A tryptophan, the only one in the target, sat in a loop at the site examined here, which also took in helical and strand residues. The target was a DUF1259 domain-containing protein from Bacillaceae, possibly a single domain of it, and the binder was a nanobody (VHH).

Target sequence: MIENMAINEESIHKTGRALCLGRVALLQKEVTEFVATIIKQGIIVSSIHNEWLCDDPNLIYVNIEDVDDPLNFAKKVRRALCK

Starting nanobody: QVQLVESGGGSVQAGGSLRLSCAASGYTGSLSLAGWFRQAPGKEREGVAALIPSDGSTYYADSVKGRFTVSLDNAKNTVYLQMNSLKPEDTALYYCAALFTRRLPNGREDFSMYWGQGTQVTVSA

Computed backbone of the complex, before any changes:
């Protein structure tokens, strides 16, 4: 799974940069490496929490944010998901 | 309740050294990731260094490799960033970040991510 979010159109546009927000669903074993990769790329991890749904699959949601060119942000996140 | 307290920032001339500290308190669980970011005025925020305590893996931005070293003192629950051969380009507000993991009785893991408020590093030519 993986469904990422979006761009806040109302954020400041100076050179094509915008407030970019993402939410990524991960298995427990994937969280630390993903967060390490995201931090290396300068992206802020704003929250991490367990989901309240049933035990299968047991998903951890990681919320991320950055002010960046939206295409560059998407590339960074996809690279972190692919490892 | 969890606090990350950064210290060690200051002003130094180019070529100098500083050691940043990030002391963690009030947490439960174990430290599974520690990292440092920086942001200079008018510049994009960038990751500087990260450490994964479980296997000792480290990461450094290309701009700081060979000059900066991230380390952890488990006895003090303190993460360090040793910065050597500082350049004016290293001037920035430096933040630490920490990920804590706690194993729950049902076999699930609880993750908590925290950020410090930042400590200023200024390097003059």
């Amino acid at each position: 799974m993986i469904e990422n979010m979006a761009i806040n159109e109302e954020s400041i546009h100076k050179t094509g940069r915008a407030l970019c927000l993402g939410r990524v669903a991960l298995l427990q074993k994937e969280v630390t490496e993903f967060v390490a990769t995201i931090i290396k790329q300068g992206i802020i991890v704003s929250s991490i929490h367990n989901e309240w749904l049933c035990d299968d699959p047991n998903l951890i949601y990681v919320n991320i944010e950055d002010v960046d060119d939206p295409l560059n942000f998407a590339k960074k996140v996809r690279r972190a998901l692919c490892k | 309740q969890v606090q990350l307290v950064e210290s060690g920032g200051g002003s130094v001339q180019a070529g100098g050294s500083l050691r940043l500290s990030c002391a963690a308190s009030g947490y439960t669980g174990s430290l599974s990731l520690a990292g440092w970011f920086r942001q200079a005025p008018g510049k994009e925020r960038e990751g500087v260094a990260a450490l994964i305590p479980s296997d000792g893996s480290t990461y450094y931005a290309d701009s700081v490799k060979g000059r900066f070293t991230v380390s952890l003192d488990n006895a003090k629950n303190t993460v360090y960033l040793q910065m050597n051969s500082l350049k004016p380009e290293d001037t920035a507000l430096y933040y630490c970040a920490a990920l804590f993991t706690r194993r729950l009785p049902n076999g699930r893991e609880d993750f908590s991510m925290y950020w410090g408020q930042g400590t200023q590093v200024t390097v003059s030519a």

Residues were numbered sequentially along each chain, not by an antibody scheme. All structures were computed, and statements about binding describe the quality of a predicted interface, untested by experiment. Each mutant was compared with its parent, the best design at that point. The first parent, the starting nanobody, could not be placed reliably on the target.

L99P/M113L, in CDR3, was predicted to diminish binding. Neither parent nor mutant had a dependable binding mode, so contacts could not explain the difference. Proline restricts the backbone and may have distorted the loop, but its effect was not separated from that of M113L.

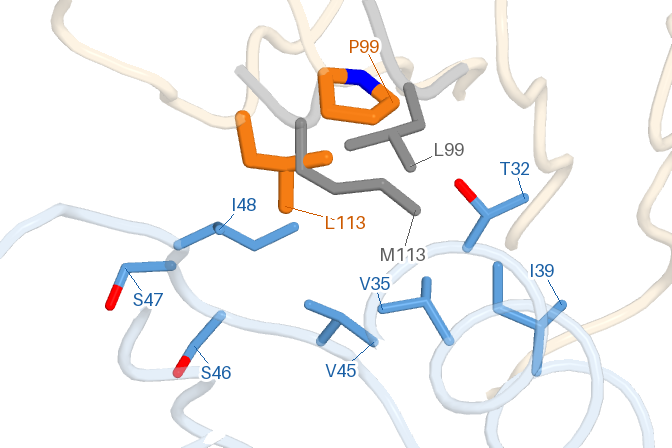
L99P/M113L is shown near target V35, I39, V45 and I48, with old side chains in gray, new ones in orange and target residues in blue. Throughout, dashed lines are the polar contacts of just the one model drawn; the text follows the consensus of the predictions, so the two can differ.

The single CDR3 replacement R108G was predicted to be damaging. It removed a positive charge and allowed the backbone more freedom, but the nanobody's placement remained uncertain and offered no structural explanation. The starting design stayed the parent.

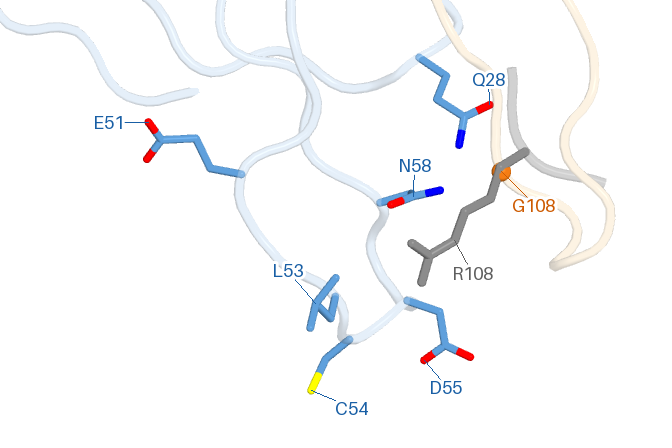
R108G is shown with target Q28, E51, L53, D55 and N58.

L33V/T101V, which altered CDR1 and CDR3, was predicted to boost binding greatly and became the parent. The nanobody now adopted a defined position, with its V33 resting against T32, V35 and A36 on a target helix, while its V101 made no lasting contact. The shorter side chain at position 33 plausibly let CDR1 sit closer to the helix, although an indirect contribution from T101V could not be excluded.

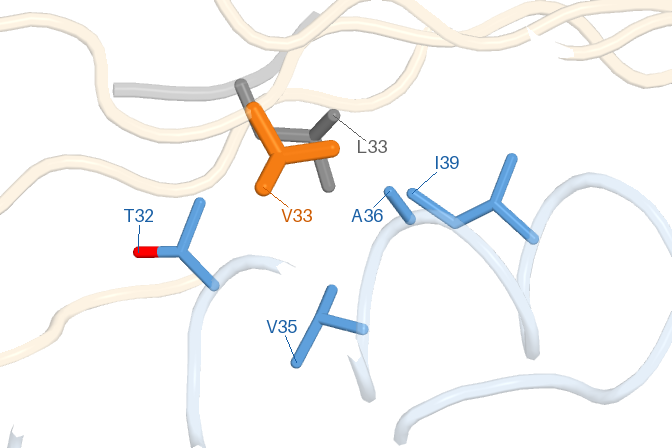
L33V is shown with target T32, V35, A36 and I39.

In CDR2, I52R was predicted to diminish binding and was not kept. The isoleucine had lain against target T32 and A36, whereas the arginine retained only T32. Binder A50 also lost its contact with A36, and a new hydrogen bond from the backbone of binder F111 to target N50 did not compensate. A long, charged side chain was probably a poor cover for the small nonpolar patch around the target's alanine.

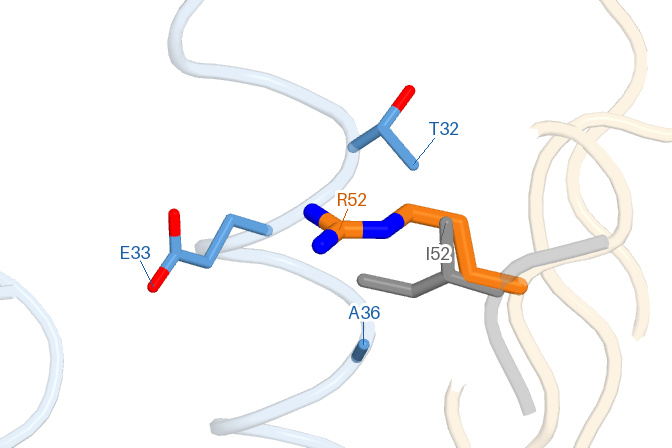
I52R is shown beside target T32, E33 and A36.

The triple mutant G35F/E109H/D110R was predicted to be severely damaging, and its position on the target became uncertain. In the parent, G35 of CDR1 grazed target I39. In CDR3, E109 lay against target Q28 and formed a backbone hydrogen bond to it, and D110 hydrogen-bonded to target N50. Crowding by the phenylalanine or the altered charge of CDR3 could have been responsible, but the three effects were not separable.

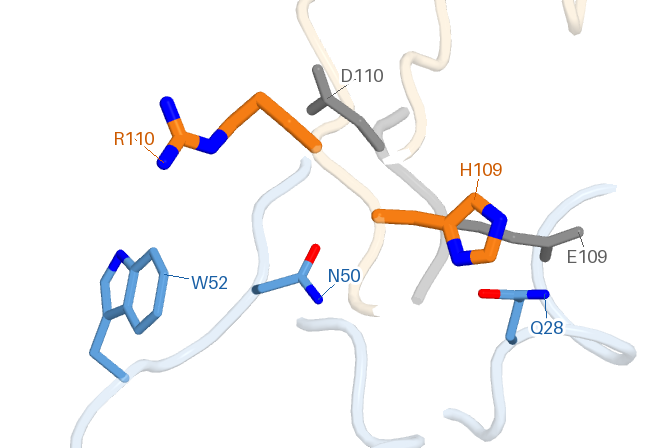
E109H and D110R are shown with target Q28, N50 and W52.

On its own, F111L in CDR3 was predicted to diminish binding sharply. The parent's phenylalanine nestled among target V31, I48 and I60, a hydrophobic cluster where helix met strands, and with leucine no reliable complex emerged. Hydrophobicity alone therefore seemed insufficient, and the reach and flat shape of the ring probably mattered.

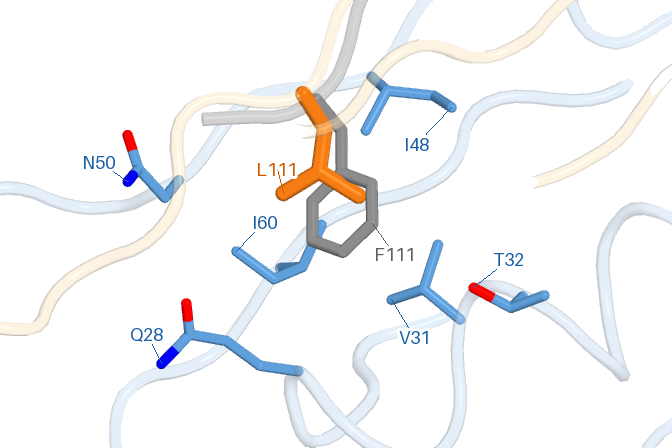
F111L is shown with target residues including V31, I48 and I60.

N106D/D110Q was predicted to be tolerated, leaving binding essentially unchanged, and the parent was retained. CDR3 position 106 had no persistent contact with either side chain. At position 110, a hydrogen bond to target N50 gave way to packing against the target's tryptophan, W52, while binder R108 lost its hydrogen bond to target N58. The gain and the losses may have roughly cancelled.

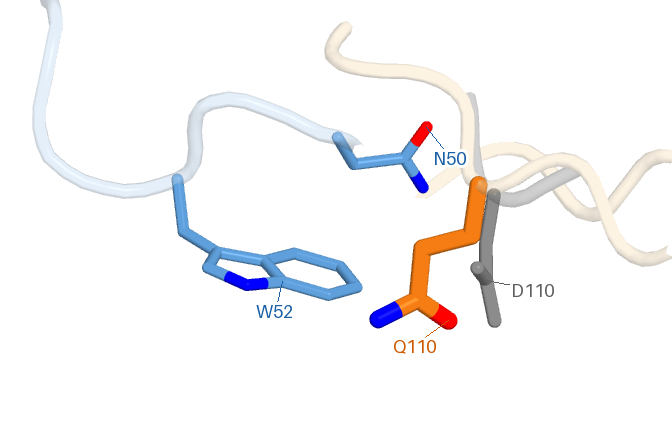
D110Q is shown beside target N50 and W52.

The CDR1 replacement S32A was predicted to be advantageous and was carried forward. The serine had hydrogen-bonded to target T32, which the alanine only brushed, so the contacts did not account for the gain. One possibility was that the bond had not repaid the cost of stripping water from the hydroxyl group.

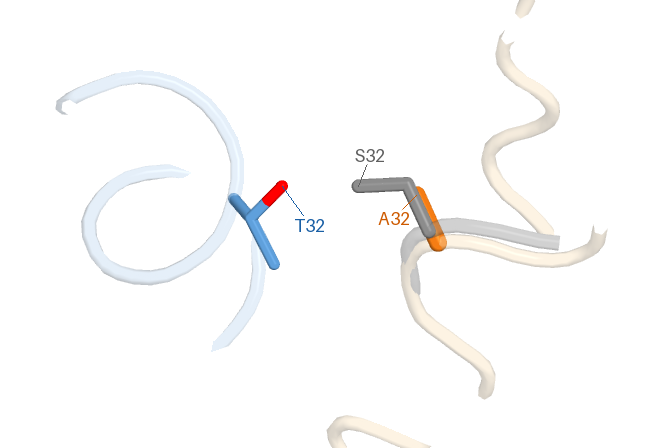
Binder S32A is shown next to target T32.

V33G was predicted to be highly damaging. The valine had covered target T32, V35 and A36, and without its side chain the nanobody no longer settled into a defined orientation. This single replacement pointed to V33 as an anchor on the helix, though the added flexibility of glycine may also have unsettled CDR1.

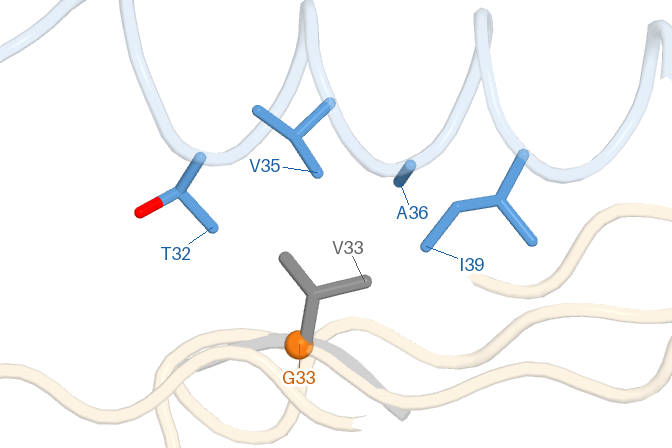
V33G is overlaid on the parent's pose, with target T32, V35, A36 and I39.

Together, R108N/F111W were predicted to diminish binding, and both were dropped. Binder R108 had packed against target W52 and N58, hydrogen-bonded to the latter and formed a salt bridge with target D55; the asparagine merely skimmed target Q28 and N58. The tryptophan at 111 kept the contacts with target V31, I48 and I60, and binder L99 gained one with I48. In the framework, however, F37 parted from target G42 and I43, and W115 from target V45. Either the lost arginine interactions or a shift imposed by the larger ring could have explained the decline.

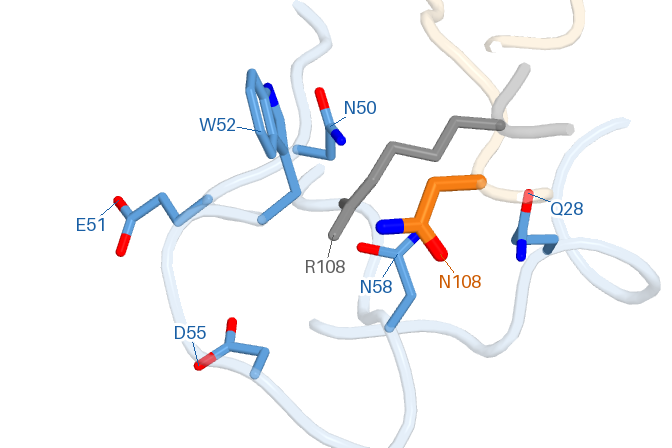
R108N is shown with target Q28, W52, D55 and N58.

S57T/Y59L/D110Q was predicted to boost binding, and this mutant became the parent. In CDR2, position 57 had no stable contact before or after, and L59 lay against target A36 and K40 as the tyrosine had. Binder D110 no longer held a steady contact in the outgoing parent, whereas Q110 packed against target N50. The gain came even though binder A50 lost contact with target I39 and binder D55 came close to the like-charged target E33. No one replacement could be credited, particularly as D110Q had earlier been part of a neutral pair.

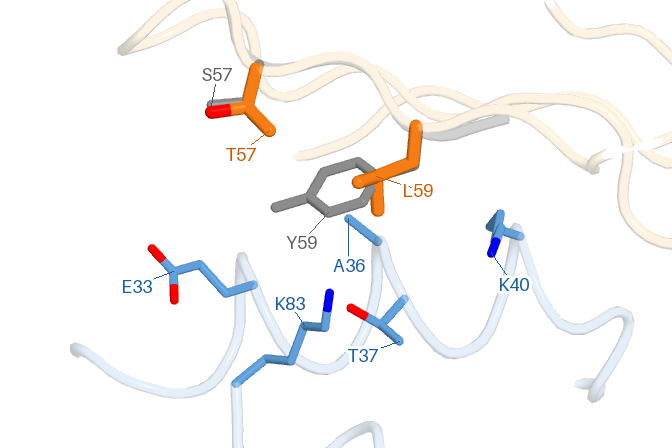
S57T and Y59L are shown with target E33, A36, T37 and K40.

Within CDR3, L99R/R108Y/F111S was predicted to diminish binding drastically, and it gave no trustworthy complex. In the parent, L99 contacted target V35 and F111 occupied the target's V31, I48 and I60 cluster, while R108 by now made only glancing contacts with target Q28, E51, W52, L53 and N58. Making two hydrophobic contacts charged or polar was the likeliest cause, although R108Y was not tested alone.

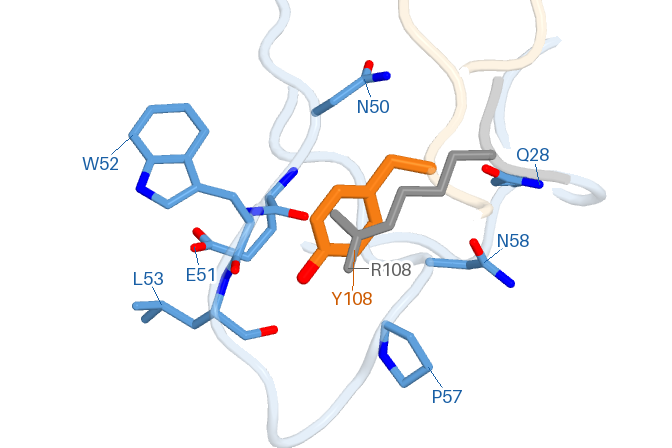
R108Y is overlaid on the parent's pose, with target Q28, E51, W52, L53 and N58.

The pair V33I/L99P was predicted to be strongly damaging. Both original residues touched target V35, with V33 also covering target T32 and A36, and the mutant lost its defined placement. The extra carbon of isoleucine may have crowded the helix, in keeping with the uncertain placement of the designs carrying L33. The proline, already seen in one unfavorable pair, was an equally plausible cause.

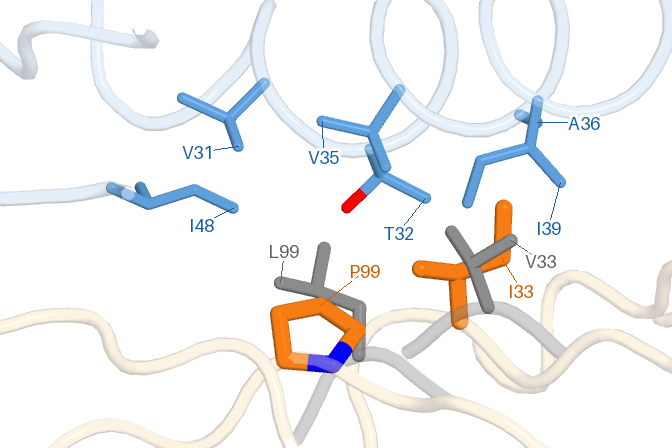
V33I/L99P is shown with target T32, V35, A36 and I39.

V33A/L99F was predicted to diminish binding by a wide margin. The parent's packing around target V35 gave way to an unresolved binding mode. Shrinking one side chain while enlarging the other preserved their nonpolar character, but apparently not the shape that matched the helix. Which replacement cost more remained unknown.

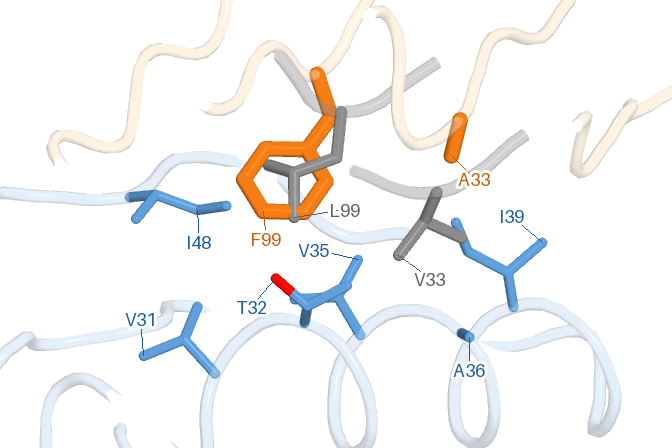
V33A/L99F is shown with target V31, T32, V35, A36 and I48.

F111D was predicted to be very damaging. The phenylalanine's contacts with target V31, I48 and I60 were replaced by no credible arrangement at all. Aspartate is short and charged, and these aliphatic side chains offered it no polar partner. Since leucine had also fared badly here, loss of the ring may have been enough by itself.

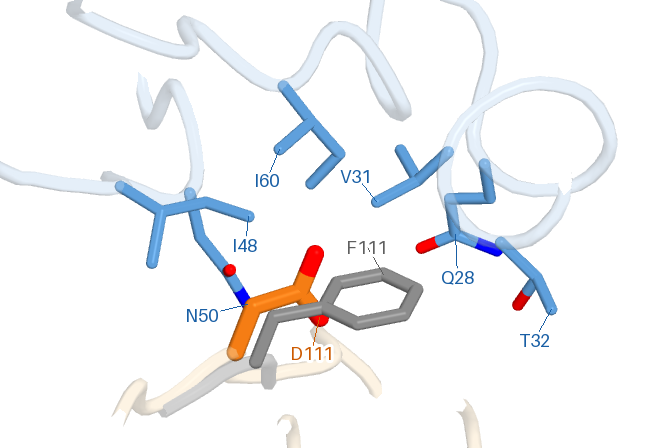
F111D is overlaid on the parent's pose, with target V31, I48 and I60 among the residues drawn.

I52D/S112V, spanning CDR2 and CDR3, was predicted to diminish binding steeply, and the mutant could not be positioned with confidence. Binder I52 had rested on target T32, E33 and A36, whereas S112 had no consistent contact. Aspartate would have removed nonpolar packing and put a negative charge beside the target's glutamate. That reading agreed with the loss seen for I52R, but an effect of S112V on the loop was not ruled out.

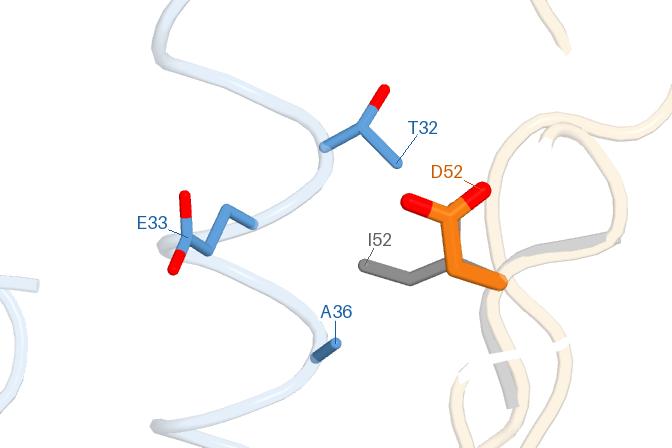
I52D is shown beside target T32, E33 and A36.

The best design overall carried S32A/L33V/S57T/Y59L/T101V/D110Q. It was predicted to bind far better than the starting nanobody, although its interface was modelled with only moderate confidence.

Final nanobody: QVQLVESGGGSVQAGGSLRLSCAASGYTGSLAVAGWFRQAPGKEREGVAALIPSDGTTLYADSVKGRFTVSLDNAKNTVYLQMNSLKPEDTALYYCAALFVRRLPNGREQFSMYWGQGTQVTVSA

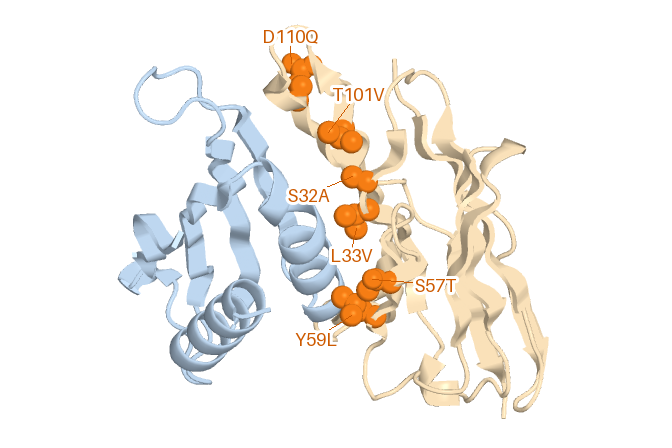
The whole final complex is shown with the target in pale blue, the binder in pale orange and the side chains that differ from the start as orange spheres.

Taken together, the predictions favored closely sized nonpolar side chains along the target's helix and neighboring strands. The clearest cases were valine at binder position 33, against target T32, V35 and A36, and phenylalanine at 111, against target V31, I48 and I60. Isoleucine was preferred at 52, and alanine over serine at 32. Binder A50, L59, L99 and M113 extended the nonpolar surface, as did framework F37 and W115.

Polar contacts completed the modelled interface. Framework E44 and R45, never varied, formed salt bridges with target R17 and D66, respectively. The backbone of binder E109 hydrogen-bonded to target Q28 and N50, and binder Q110 also lay against N50.

The predictions disfavored removing the side chain at binder position 33, giving up the aromatic ring at 111 and placing a charge at 52. Less certainly, because the replacements came in combination, they also argued against alanine or anything larger than valine at 33, against proline, arginine or phenylalanine at 99, and against added bulk at 35 or 111.